Interviewer: The target is nitrate reductase from Alphaproteobacteria: MKNLFARRAAPGRAAEVKAWVIQHLALTDDDLVTVAELACHEPGCPPVETVVTVHGSDGSRRTWCVHRALADIDEGDVTTALSGD

The starting design is a 65-residue minibinder: PNYYVWFKKDGKEYERDSDSVEELIKYAKSYGFTVRRIVDYDPDVVLILYNPKGSHSDVAQIIRR

In silico complex, binder last:
């Protein structure tokens, strides 16, 4: 269920980040973007980061790490991450 | 199946479908991934596991189809 209509309250930060990824990579509604915030406990790792993954309809899978909490990500952070590995 | 898991390990990609999230967790754990809870909300993501020996972008994702 796309928006889980019982949750029609407000789009989350994940939805905003997904929209930026879709726009930047020119994805279609056959592709799936997932966004998840992780706490990192490893040395040298930021205390929180956001992982973005594109599940392509062609079976491809691509993933990026944004070294920011999901609440703090802006469009520039997304475009910078997608331009690198 | 209602769910799948996807991850990379040693340059290979793995994916498995199942109706059991527990089965998918065990599958990813057999490759060395460890459960991490999602801190923020994404309705399409059930669970993320990470590889403690890999880079911080080495994750296994369990996705609701």
């Amino acid at each position: 269920m796309k928006n889980l209509f019982a949750r029609r309250a407000a789009p989350g930060r994940a939805a905003e980040v997904k929209a930026w990824v879709i726009q930047h990579l020119a994805l279609t509604d056959d592709d799936l973007v997932t966004v998840a915030e992780l706490a990192c406990h490893e040395p040298g790792c930021p205390p929180v980061e956001t992982v973005v993954t594109v599940h392509g309809s062609d079976g491809s899978r691509r993933t990026w790490c944004v070294h920011r909490a999901l609440a703090d990500i802006d469009e520039g952070d997304v475009t910078t991450a997608l331009s690198g590995d | 199946p209602n769910y799948y898991v996807w991850f990379k390990k040693d340059g290979k990609e793995y994916e498995r479908d199942s109706d059991s999230v527990e089965e998918l967790i065990k599958y990813a754990k057999s490759y060395g991934f460890t459960v991490r809870r999602i801190v923020d909300y994404d309705p399409d993501v059930v669970l993320i596991l990470y590889n403690p020996k890999g880079s911080h972008s080495d994750v296994a994702q369990i996705i609701r189809r």

Where does it sit?

Designer: All structures and binding effects here are computed, not measured. The binder lies across the target's strands. Its Y4 and I63 rest against target H55, its W6 against T53 and R61, and its Q61 hydrogen-bonds to T34 and T53. Salt bridges join binder E15 to target R61, and binder loop residues D42 and D44 to target K18.

Interviewer: With that as the current lead, what does Y41R/D42E/I48F do?

Designer: It ranks about the same, so the lead stays. Binder E42 keeps the hydrogen bond to target V35's backbone but loses the K18 salt bridge. The binder's F48 covers target A36 and L38 as isoleucine did, and its R41 finds no lasting partner.

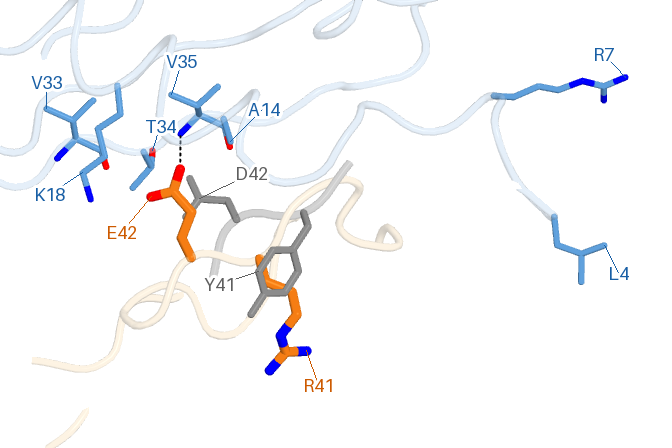
D42E and Y41R near target A14, K18 and V35, with old side chains gray, new ones orange and target residues blue. Each close-up shows one of several predicted models, with close polar atoms joined by dashes; the description keeps to bonds found in a majority of the models.

Interviewer: And R36N/D40L/P52H?

Designer: Predicted binding is essentially unchanged, and the edits are dropped. D40L removes an acid close to target E37, but also a contact with target L70, which binder Y41 picks up as the pose shifts. None of the new side chains engages the target steadily.

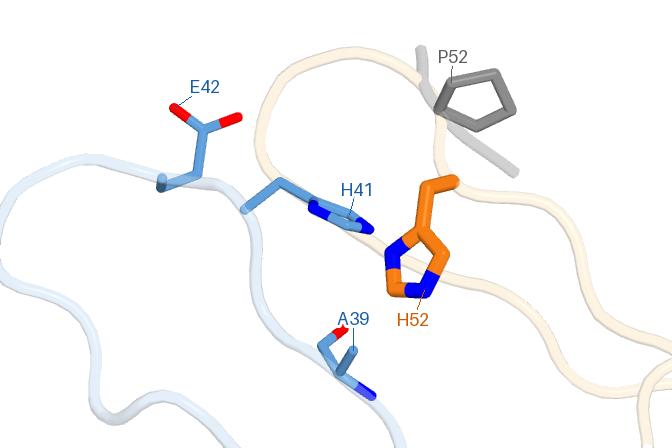
P52H, with target A39, H41 and E42.

Interviewer: What about D44P/S57T/Q61T?

Designer: This candidate ranks level with the lead and isn't kept. The binder loses position 44's salt bridge to target K18 and position 61's hydrogen bonds. Meanwhile its T57 meets target T63 and W64, and its R36 pairs with target E49, so gains may offset losses.

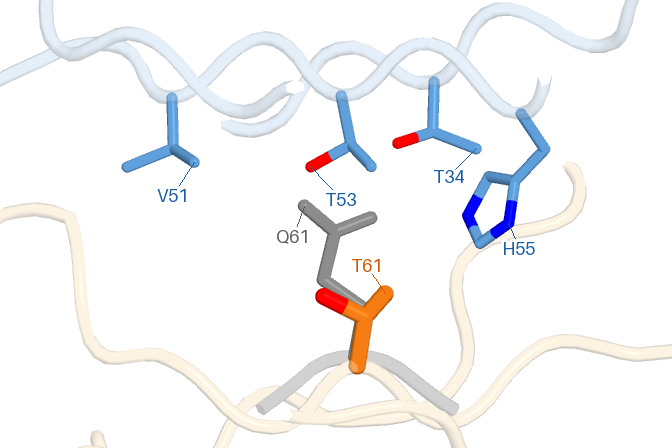
Q61T beside target T34 and T53.

Interviewer: How does Y4D/D44S/I63M fare?

Designer: It is predicted to bind worse. The edits replace both binder residues lying against target H55, plus an acid paired with target K18. Disturbing the packing around the histidine may matter, but the candidate has no reliable placement from which to read new contacts.

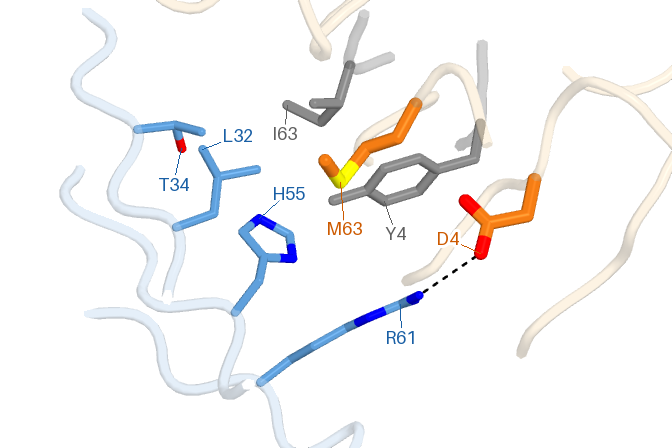
I63M and Y4D around target H55.

Interviewer: Then Y41F/D42Y/I63K?

Designer: The modelled interaction gets weaker, and the binder's position becomes uncertain. Tyrosine cannot reproduce binder D42's salt bridge with target K18, and lysine brings a charge where isoleucine lay against target H55. Either could contribute.

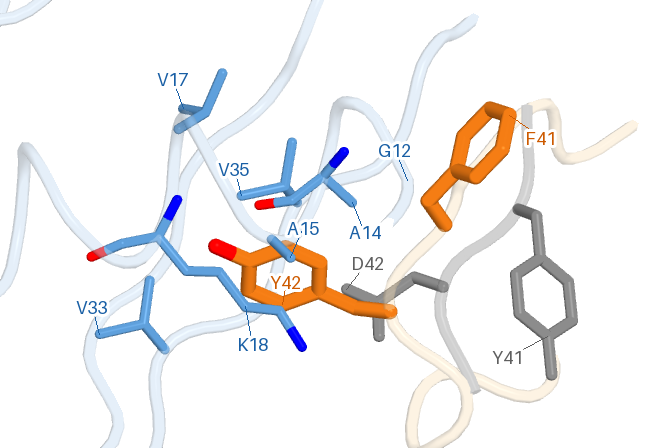
D42Y and Y41F laid onto the earlier design's pose, near target A14, K18 and V35.

Interviewer: What happens with Y4K/D42E/P43K?

Designer: It ranks lower, with no dependable pose. D42E was tolerated in an earlier combination, so suspicion falls on losing binder Y4's ring and hydrogen bond at target H55, or on losing a proline that may shape the loop.

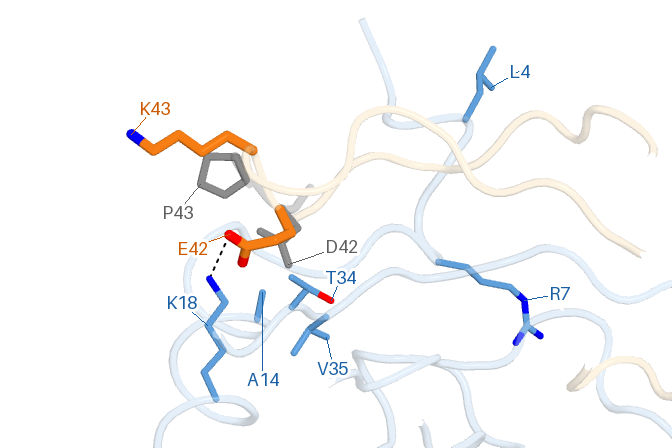
D42E and P43K near target R7, K18 and V35.

Interviewer: And K8R/V45I/I48V?

Designer: These edits are predicted to stabilize the complex, and the candidate becomes the current lead. The binder's new R8 hydrogen-bonds to target R61's backbone, where lysine had no steady contact. Its I45, a carbon larger than valine, reaches target A36 as well as T34, while the smaller V48 only grazes target A36 and L38. The added reach may outweigh that lost packing.

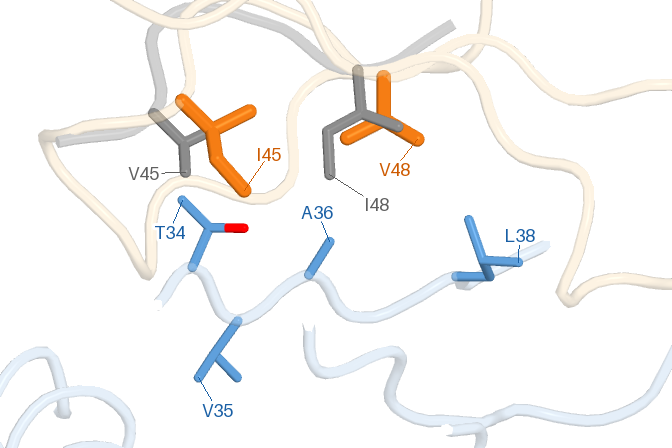
V45I and I48V beside target T34, A36 and L38.

Interviewer: What does W6V/E15T/Y41L do?

Designer: It is predicted to bind far worse. In the lead, binder W6 spreads over target T53, R61 and T63, binder E15 pairs with that same arginine, and binder Y41 touches target E37 and L70. Smaller, neutral replacements probably cannot supply that surface and charge, though their placement is unresolved.

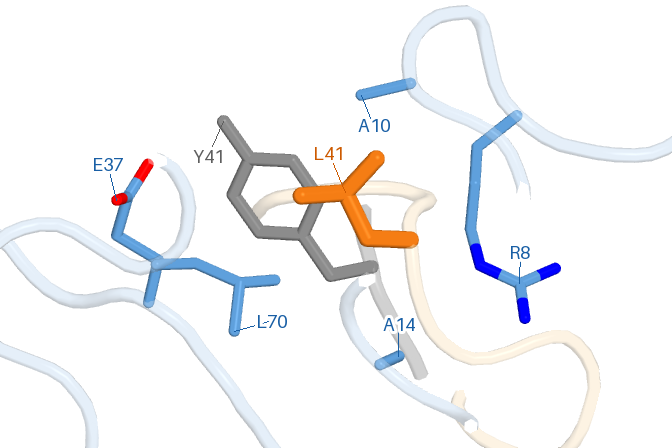
Y41L near target E37 and L70.

Interviewer: How about Y4I/R36Q/Q61H?

Designer: That ranks far lower and cannot be placed with confidence. Binder R36 had no steady contact, so the likelier causes are changes to the hydrogen bonds from binder Y4 to target H55, and from binder Q61 to target T34 and T53.

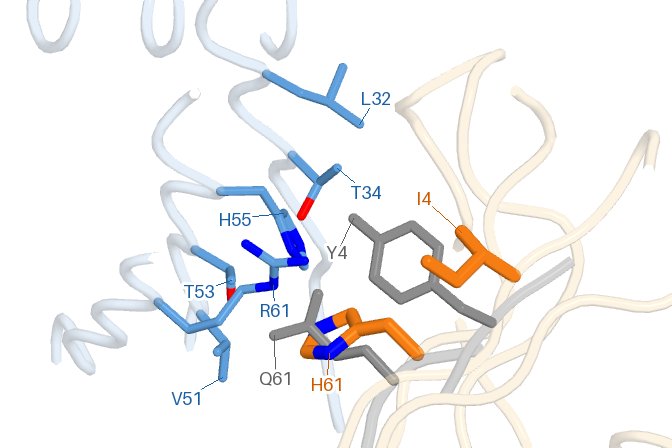
Q61H and Y4I near target T34, T53 and H55.

Interviewer: And W6E/I45L/Q61L?

Designer: The set is predicted to destabilize the complex greatly, leaving no trustworthy pose. An acid replaces the binder's broad tryptophan ring, and leucine's side chain at 61 cannot hydrogen-bond to the target's threonines. Those plausible costs can't be separated from reshaping position 45.

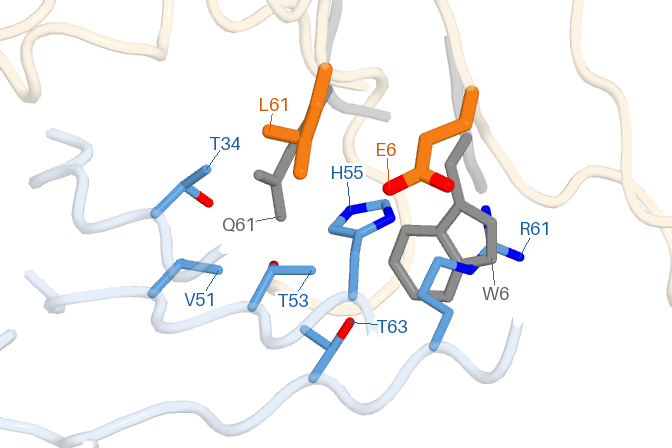
W6E and Q61L near target T34, T53, R61 and T63.

Interviewer: What of W6F/H56D/Q61E?

Designer: The modelled interaction gets much weaker. The new contacts are unknown, but phenylalanine offers less surface than tryptophan, and aspartate at binder position 56 could repel target E49, which the histidine touched. Q61E also puts a charge where a neutral amide served.

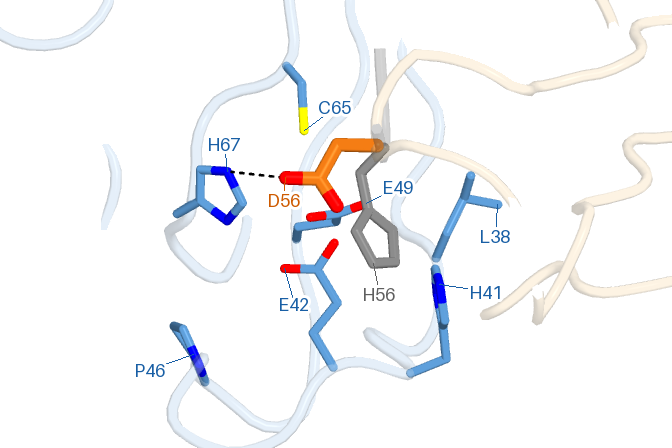
H56D near target L38, E49 and C65.

Interviewer: Where does E15N/V48I/I63D land?

Designer: Far lower in the ranking, without a settled pose. V48I simply restores the starting residue. That points toward losing binder E15's charge opposite target R61, or replacing the nonpolar I63 with an acid beside target H55.

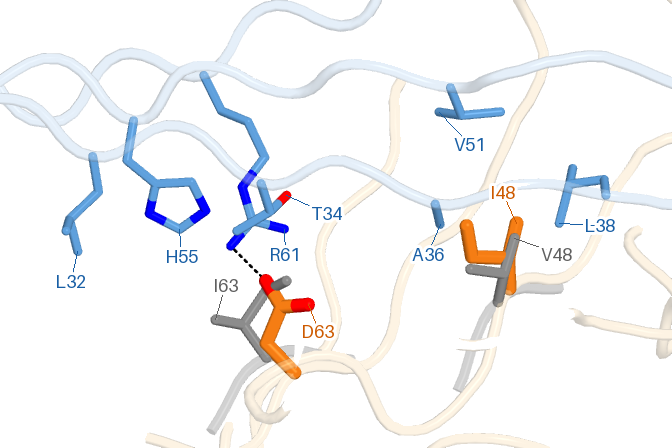
I63D and V48I, with target A36, L38 and H55.

Interviewer: And N2D/E13D/I38Y?

Designer: It is predicted to bind far better and takes over as the current lead. Binder positions 2 and 38 have no steady target contact before or after, and 13 still just brushes target R61. Binder Y41 gains packing against target A36, but the contacts don't explain so large a change.

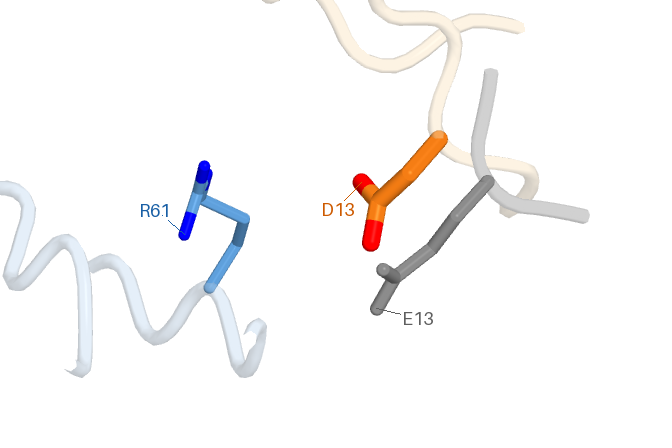
E13D near target R61.

Interviewer: What does D40P/G54E/S55R do?

Designer: The modelled interaction gets stronger, so these edits are carried forward too. None of these loop positions holds the target steadily, before or after. Binder I45 gains contact with target A36, while binder Y41 loses its contacts along target V35 to E37. Proline might stiffen the loop, but the contacts give no clear explanation.

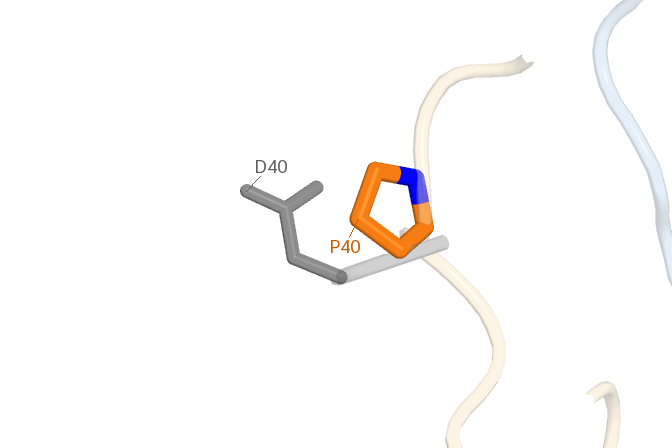
D40P, with no target residue close enough to be drawn.

Interviewer: How does Y4H/D44P/I63L compare?

Designer: It is predicted to bind much worse. Binder positions 4 and 63 both leave target H55: the new histidine only skims target R61, and the leucine moves to target T34. Binder W6 picks up H55, apparently without compensating. D44P loses the salt bridge to target K18, but was tolerated earlier, making the changes around H55 the stronger suspects.

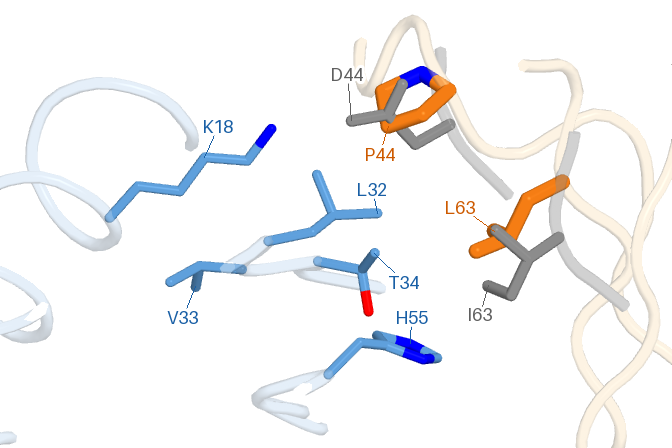
I63L and D44P near target K18, L32, T34 and H55.

Interviewer: And R36Y/V48I/V59I?

Designer: This candidate ranks higher and becomes the current lead. Binder I48 rests against target A36, which valine hardly reached, and binder I59 adds target V51 to its contact with L38. Slightly larger side chains plausibly fill this nonpolar patch better. Binder Y36 makes no steady contact, while its Y41 regains target A36 and the hydrogen bond to E37's backbone.

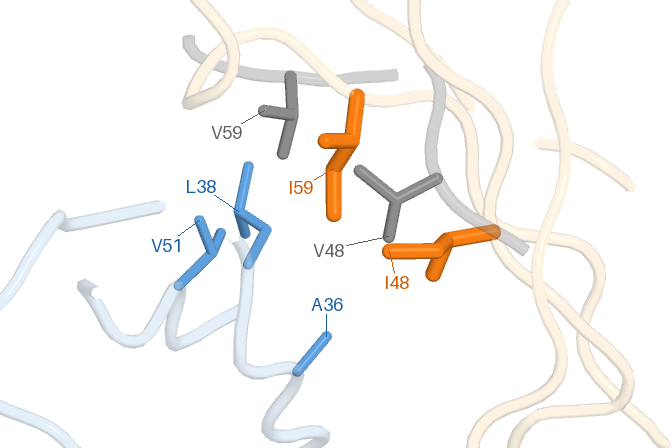
V59I and V48I beside target A36, L38 and V51.

Interviewer: What about E15A/D44Y/I59M?

Designer: It is predicted to destabilize the complex severely. Binder position 15 loses its salt bridge to target R61, position 44 loses those to target R8 and K18, and the pose shifts. Binder M59 keeps isoleucine's packing partners, so the missing charges seem the likelier cause.

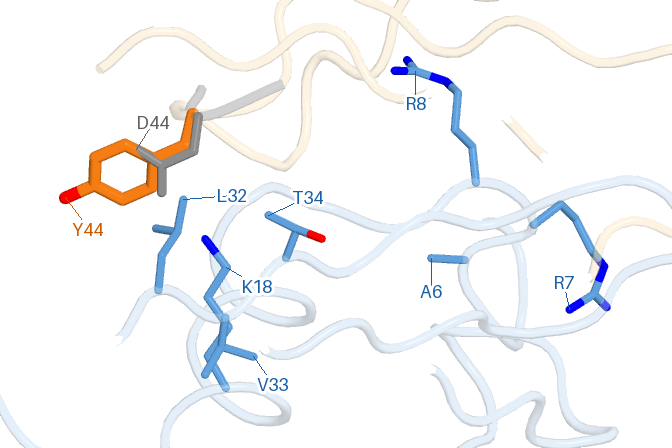
D44Y near target R8, K18 and L32.

Interviewer: Which design comes out best overall?

Designer: The lead that includes R36Y/V48I/V59I, which ranks far higher than the start and has a confidently predicted interface. With position 48 back at isoleucine, it carries N2D/K8R/E13D/R36Y/I38Y/D40P/V45I/G54E/S55R/V59I.

Its sequence is: PDYYVWFRKDGKDYERDSDSVEELIKYAKSYGFTVYRYVPYDPDIVLILYNPKERHSDIAQIIRR

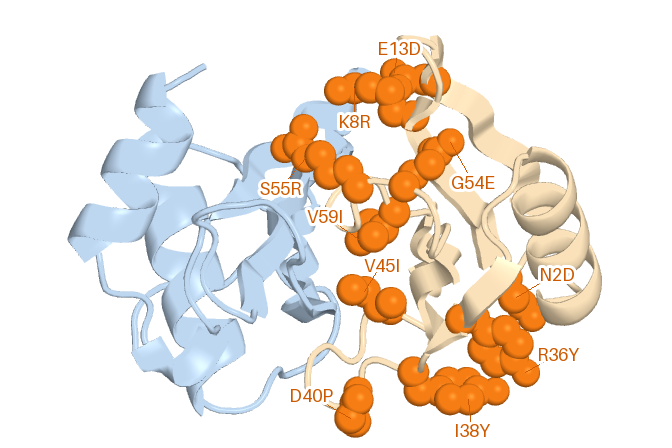
The whole final complex, with the target pale blue, the binder pale orange and side chains that differ from the start as orange spheres.

Interviewer: So what does this target want from a binder?

Designer: The predictions favor tyrosine at binder position 4 and isoleucine at 63 against target H55, with tryptophan at 6 and glutamate at 15 around target R61. Every candidate altering one of these ranks lower, even with a similar side chain, although the edits always come in groups and no single effect is isolated.

They also favor isoleucines at binder positions 45, 48 and 59 over target T34, A36, L38 and V51, with binder R8 and Y41 hydrogen-bonding to the target's backbone. Aspartates at 42 and 44 suit target K18, and glutamine at 61 suits target T34 and T53, though each is replaced in some combination without a net predicted cost. Positions with little direct contact deserve attention as well, since the largest predicted step up comes from such a set.

What the predictions advise against is shrinking the aromatic side chains at 4 and 6, removing the acid opposite target R61, or putting a charge into the packing around target H55.